The target is a DinB family protein from Deinococcus: MVRTNGRINAAMIDGLEPDDWNLTDGLGGESIRDQLTHIAHFRYGWLKELAPEHMGNARATMKRGDDGSIQMLISEPEDIKTSLLDGDEAAFQAVQAAKAQGRSFEGYADPAMILARTLAHDANHRGTIMSVLRINGRKRPEIRQAMYGLWGEE

The starting binder is a nanobody, numbered sequentially along its chain: QVQLVESGGGLVQAGGSLRLSCAASGRTYLLSVMGWFRQAPGKERESVAAIGTYLPRTHYADSVKGRFTISRDNSKNTVYLQMNSLKPEDTAVYYCAANYRSGYYEAEDMQYWGQGTQVTVSS

Here is the predicted structure of the unmutated complex.
Amino acid sequence: MVRTNGRINAAMIDGLEPDDWNLTDGLGGESIRDQLTHIAHFRYGWLKELAPEHMGNARATMKRGDDGSIQMLISEPEDIKTSLLDGDEAAFQAVQAAKAQGRSFEGYADPAMILARTLAHDANHRGTIMSVLRINGRKRPEIRQAMYGLWGEE
Amino acid sequence: QVQLVESGGGLVQAGGSLRLSCAASGRTYLLSVMGWFRQAPGKERESVAAIGTYLPRTHYADSVKGRFTISRDNSKNTVYLQMNSLKPEDTAVYYCAANYRSGYYEAEDMQYWGQGTQVTVSS
Repeated sequence: MVRTNGRINAAMIDGLEPDDWNLTDGLGGESIRDQLTHIAHFRYGWLKELAPEHMGNARATMKRGDDGSIQMLISEPEDIKTSLLDGDEAAFQAVQAAKAQGRSFEGYADPAMILARTLAHDANHRGTIMSVLRINGRKRPEIRQAMYGLWGEE
Repeated sequence: QVQLVESGGGLVQAGGSLRLSCAASGRTYLLSVMGWFRQAPGKERESVAAIGTYLPRTHYADSVKGRFTISRDNSKNTVYLQMNSLKPEDTAVYYCAANYRSGYYEAEDMQYWGQGTQVTVSS
């Protein structure tokens, strides 16, 4: 589940052209770069709170400054991709360990539910990213194919 | 980190076939490109073939197009090079290499290298 979702995110990153990364909706929304950085940070955030012993190589991609502002800690596509993938591996291990111990995370009766929340979070961002690409006239058919084709590989 | 181990080299007569394998271990999910390079005695290392791990884009040197096929088994983190219609000019040490960045296929872009496997094509 989380590994397949991670492969979709990685395929999206690999399918973006260099000049796609700073595109926005032109209406004050986040850039494609910032949305992918949020995707990467999400698993770090819940791992730190709910499963700190399973952080592995997960790392923050953003932080809150002393003035309350959000500060991006990384910006390069390679760094976003590696942070996302390291976070997904750590999330997979955390859930596997919880299941093996017959345990869950605070606020979750089933450890698989945090993965479902992670999938929903990421899918919302990917949908927004696809809309940003379309508004800016970018087709990117390999990305669209990966978003739907990886879940049931035949 | 990532380790790459080649296998499948050997001695073969011209016109024959060999299949090389490259098994990756470690943090393999970080790899975006895996590929094959070769170096004949007294020559520079040259690109042979490469494949993307998340988007399966392939790249081949002109000298091997139509004869060599690169493929990947995602379930085993293994990349294969099927070499058909082998020529004496294909004699070299073949190296597996990998890179974190999509779209970067040159030797200087590769972050991890295997130790190499010898392919010898006799007349």

The site is mostly helical and rich in acids. The binder's CDR1 lies along target K81 to E89, CDR2 covers target R7 to D14 and reaches E142, and CDR3 meets target E78 and D14. Nothing here has been assayed: structures and effects on binding alike come from a model. Each candidate is compared with its parent, the best design so far. Substitutions always refer to the binder.

## Candidate 1: Y29E/L30I

In CDR1, Y29 packs against target L85, D86 and E89 and hydrogen-bonds to D86, while L30 touches T82 and L85. The variant is predicted to bind about as avidly as the parent, which stays. E29 keeps only L85 and puts a negative charge near D86. I30 touches T82 and makes a backbone hydrogen bond to K81, so gains and losses may cancel.

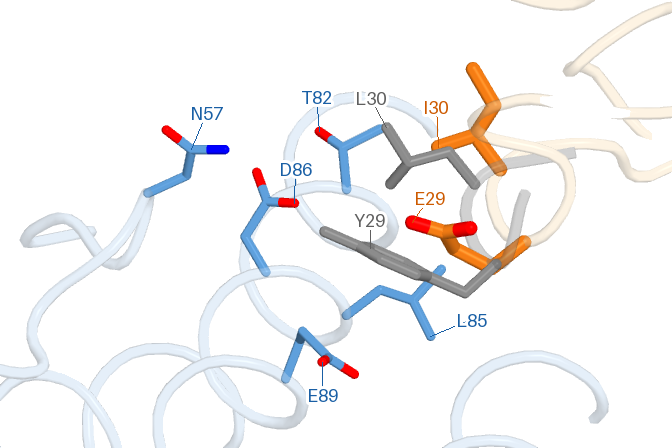
Y29E/L30I near target T82, L85, D86 and E89, with old side chains gray, new ones orange and target residues blue. Each close-up shows one of several predicted models, with close polar atoms joined by dashes; the text follows the consensus of the predictions, so the two can differ.

## Candidate 2: Y100R/S102A

In CDR3, Y100 grazes target E78 and K81, and S102 rests on D14. This pair binds better in the model and becomes the parent. R100 hydrogen-bonds to target T82, A102 still meets D14, and binder S32 gains a bond to D14. Arginine plausibly suits the acidic surroundings, though neither substitution is tested alone.

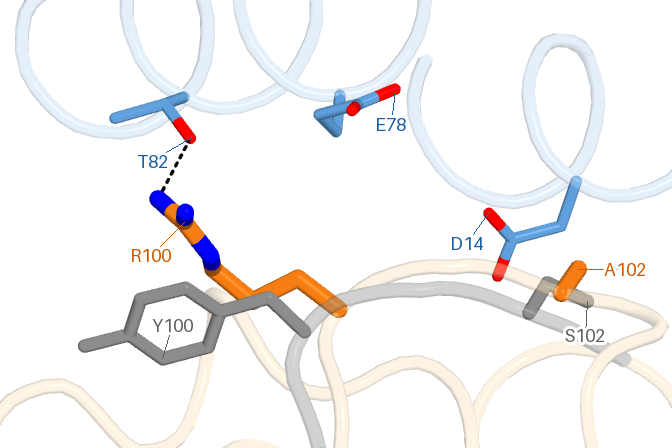
Y100R/S102A beside target D14, E78 and T82.

## Candidate 3: R27K/L30G/L31A/Y54F

R27 forms a salt bridge with target D86, L30 touches T82, and L31 brushes K81. Y54, in CDR2, lies against target R7, A10, A11 and K81. The set is predicted to be strongly affinity-reducing. F54 keeps the tyrosine's contacts, but K27 loses the bridge, G30 leaves T82, and binder Y29 and R100 shed contacts. A loosened CDR1 is a likely cause.

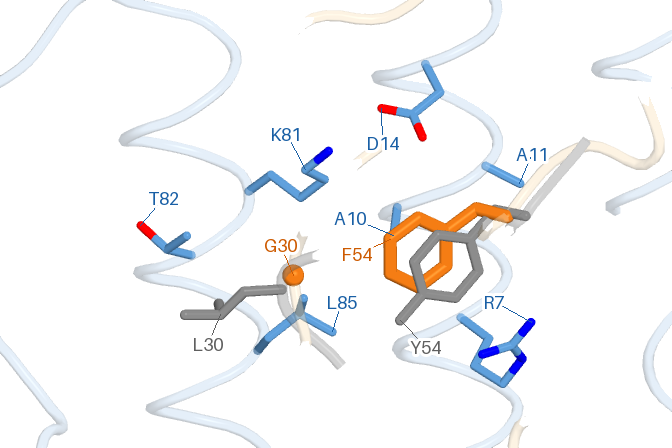
Y54F/L30G with target R7, A10, A11, K81 and T82.

## Candidate 4: Y54Q/P56L

The Y54 ring spans target R7, A10, A11 and K81, while P56 scarcely reaches E142. In the model, these substitutions render the binder far less potent. Q54 meets A10, A11 and D14 but loses R7 and K81, and L56 finds no lasting partner. Losing the broad ring, the proline's backbone restraint, or both could be responsible.

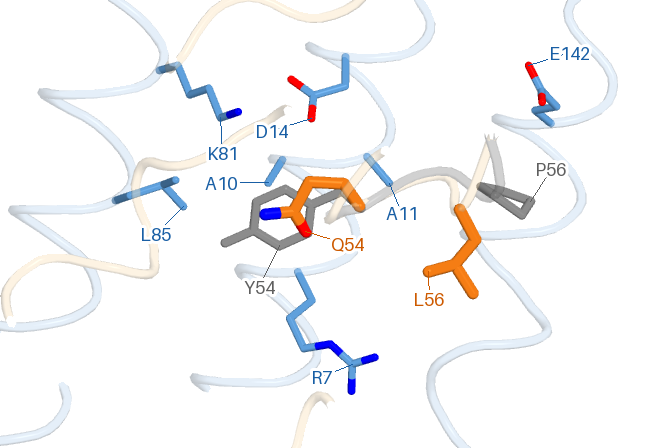
Y54Q/P56L near target R7, A10, A11, K81 and E142.

## Candidate 5: R27K/Y29S/L30R/Y54E

R27, Y29 and L30 together cover target T82, L85, D86 and E89, and Y54 covers the patch around A10. Predicted affinity falls steeply. No reliable bound structure emerges, so any reason is conjecture, but trading two aromatic rings for smaller polar groups removes much packing surface.

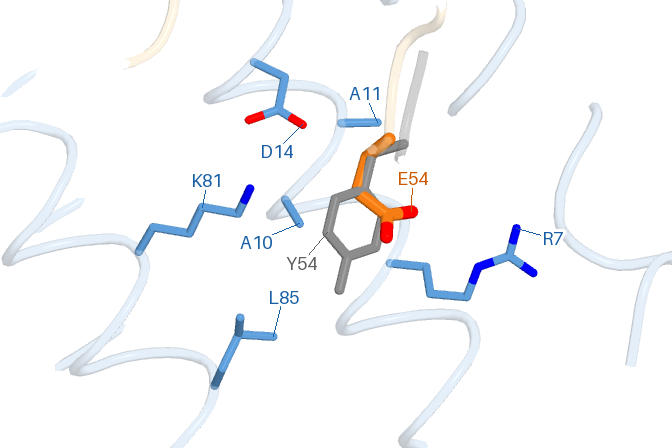
Y54E among target R7, A10, A11, D14, K81 and L85.

## Candidate 6: R27N/L30K/L55E/P56I

R27 pairs with target D86, L30 touches T82, L55 sits against A11, D14 and E142, and P56 skims E142. This binder is expected to bind far less avidly than the parent. Its placement is uncertain, but asparagine cannot form a salt bridge, and E55 would bring an acid between two target acids.

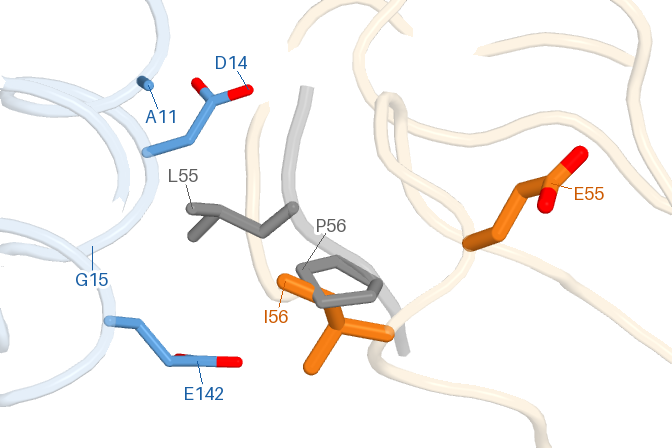
L55E/P56I, laid onto the parent's pose, near target A11, D14 and E142.

## Candidate 7: R27S/Y29N/L55I/R101N

R27 and Y29 both engage target D86, L55 contacts A11, D14 and E142, and R101 lies on E78. The variant binds much worse in the model, with no dependable pose. Removing two positive charges and a ring from an acidic interface probably matters more than the conservative change at 55.

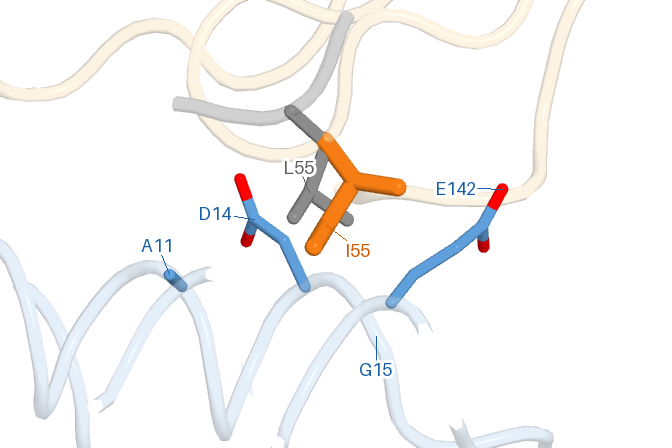
L55I beside target A11, D14, G15 and E142.

## Candidate 8: L30I/A107V

L30 touches target T82, while A107 in CDR3 has no persistent contact. The pair is predicted to be affinity-enhancing and is carried forward. I30 keeps T82 and adds the backbone bond to K81 seen in candidate 1. Binder R100 gains a salt bridge to D79 and a bond to the E78 backbone. V107 stays off the target, so the two substitutions may act by settling the loops.

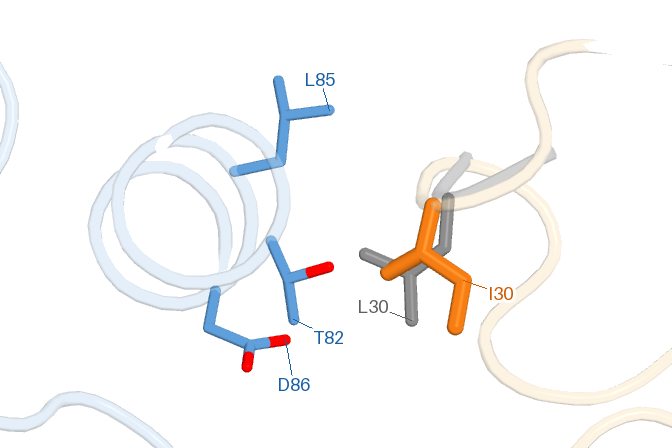
L30I near target T82, L85 and D86.

## Candidate 9: R27L/L55Y

R27 bridges to target D86, and L55 fits against A11, D14 and E142. The substitutions are expected to make the binder much less potent. The model cannot place it with confidence. Leucine offers D86 no charge, and tyrosine may be too bulky at 55.

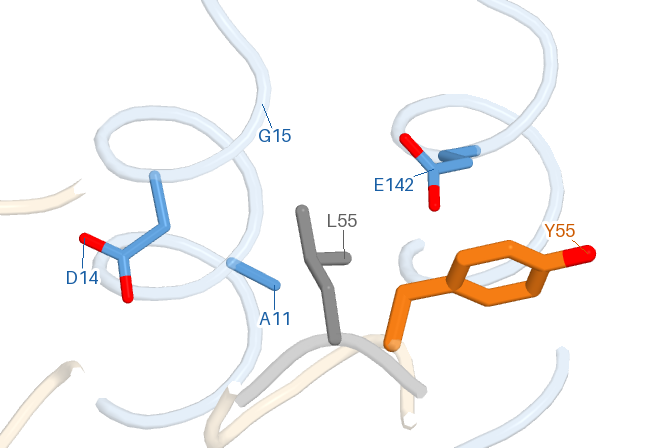
L55Y, superimposed on the parent's pose, with target A11, D14, G15 and E142.

## Candidate 10: Y29D/L31D/Y54V/R100F

Y29 and Y54 pack on target helices around L85 and A10, L31 grazes K81, and R100 bonds to E78, D79, K81 and T82. Computed affinity drops sharply, and the binding geometry is unresolved. Adding two acids while removing an arginine probably suits this acidic site poorly, and both tyrosines are gone too.

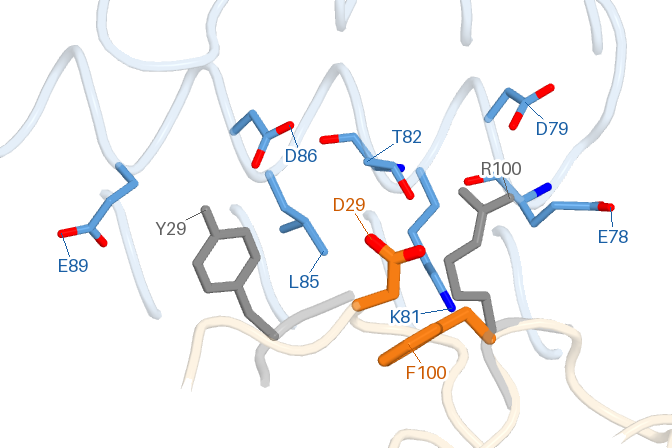
R100F/Y29D, placed on the parent's pose, near target E78, D79, T82, L85 and D86.

## Candidate 11: Y29W/L55A

Y29 covers target L85, D86 and E89, and L55 touches A11, D14 and E142. This variant is predicted to bind less avidly than the parent. W29 retains L85, E89 and a hydrogen bond to D86, whereas A55 reaches only D14. The lost packing at 55 seems the likelier cost.

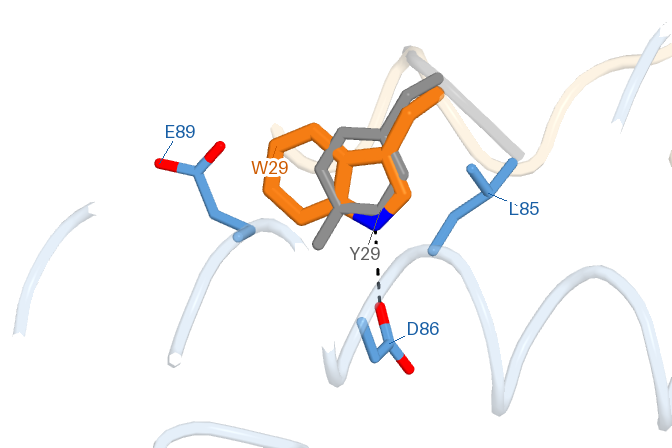
Y29W against target L85, D86 and E89.

## Candidate 12: M34I/L55V/N99V/Y104R

Of these residues, only L55 steadily touches the target, at A11, D14 and E142. The candidate binds about equally well in the model, and the parent stays. V55 preserves all three contacts, while the other new residues make none. A somewhat smaller aliphatic side chain appears adequate here.

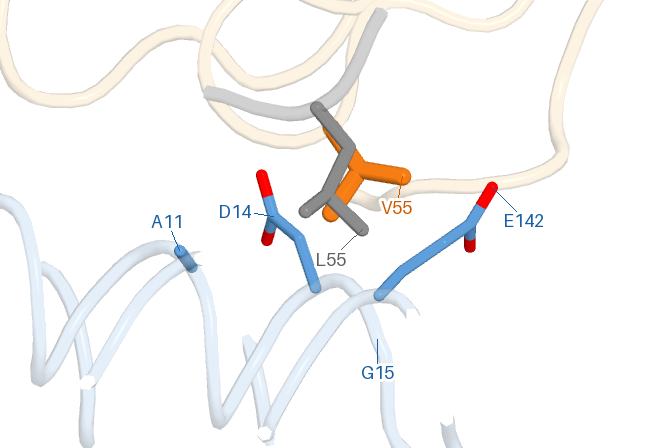
L55V beside target A11, D14, G15 and E142.

## Candidate 13: G52S/T53V/R101K/Y104R

R101 rests on target E78, while G52 and T53 in CDR2 and Y104 in CDR3 make no steady contact. The combination is computed to be affinity-enhancing and becomes the parent. K101 adds a salt bridge to E78, although binder L55 loses E142 and binder R57 loses a bond to the D14 backbone. The bridge may help, but so may indirect effects of the other three substitutions.

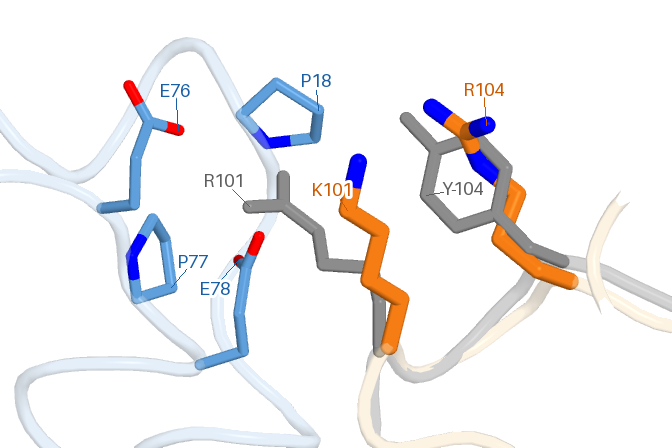
R101K/Y104R near target P18, E76, P77 and E78.

## Candidate 14: Y29F/S32G/Y54F/L55F

Y29 hydrogen-bonds to target D86, and S32 to D14 and K81. Y54 packs on R7, A10 and A11, and L55 on A11 and D14. The model rates this binder far less potent. F29 and G32 lose those hydrogen bonds, and F54 trades A11 for K81. F55 spreads onto G15, E142 and I143, while binder R57 loses its salt bridge to E142. Extra hydrophobic contact apparently cannot repay the lost polar bonds.

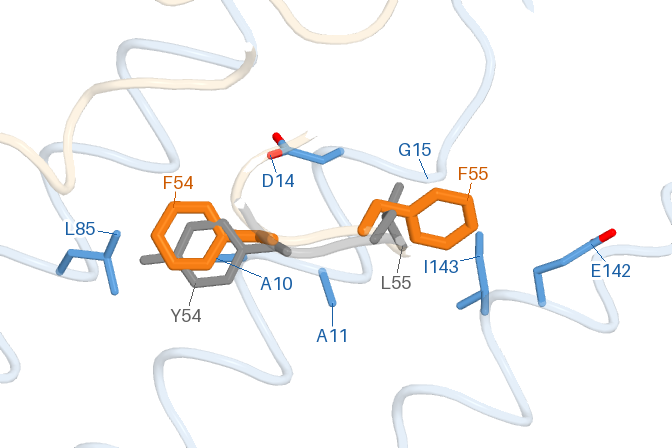
Y54F/L55F with target A10, A11, D14, G15, E142 and I143.

## Candidate 15: R27Y/R57N

Binder R27 and R57 form salt bridges with target D86 and E142, respectively. Predicted affinity falls. Y27 packs on T82 and D86 and hydrogen-bonds to D86, but N57 hardly reaches E142. Neutral residues seem poor replacements for these two charge pairs.

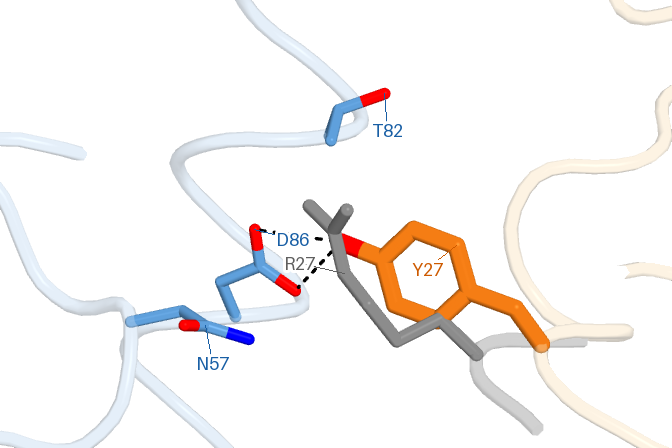
R27Y near target N57, T82 and D86.

## What the target wants

The best design is candidate 13, which carries L30I/G52S/T53V/Y100R/R101K/S102A/Y104R/A107V and is predicted to bind far better than the starting binder: QVQLVESGGGLVQAGGSLRLSCAASGRTYILSVMGWFRQAPGKERESVAAISVYLPRTHYADSVKGRFTISRDNSKNTVYLQMNSLKPEDTAVYYCAANRKAGRYEVEDMQYWGQGTQVTVSS

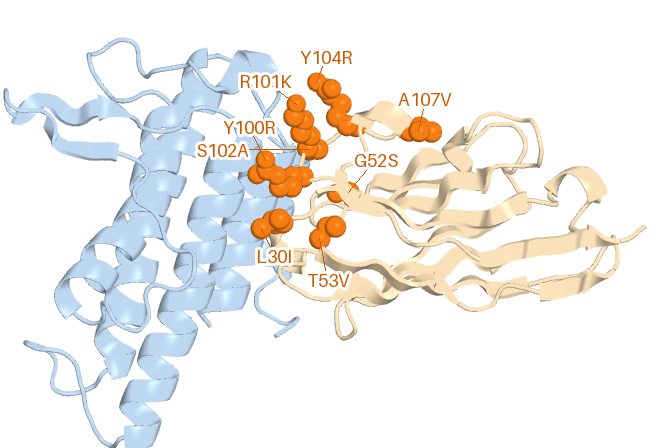
The final complex, with the target pale blue, the binder pale orange and side chains that differ from the start as orange spheres.

The predictions favor positive charges facing the target's acids: binder R27 at D86, R57 at E142, R100 at D79 and K101 at E78. Between them, they favor tyrosine at 29 over target L85 and D86, tyrosine at 54 over R7, A10 and A11, and isoleucine at 30 against T82. Binder S32 supplies hydrogen bonds to target D14 and K81, and the small A102 rests on D14. Position 55 appears to suit a medium aliphatic residue such as leucine or valine.

Every candidate that replaces R27 or Y54 is predicted to bind worse, as are those with alanine, glutamate or an aromatic ring at 55. Because substitutions always come in groups, these individual preferences remain inferences. Overall, the predictions argue against removing salt bridges, stripping hydrogen-bonding hydroxyls or adding acids opposite this already acidic surface.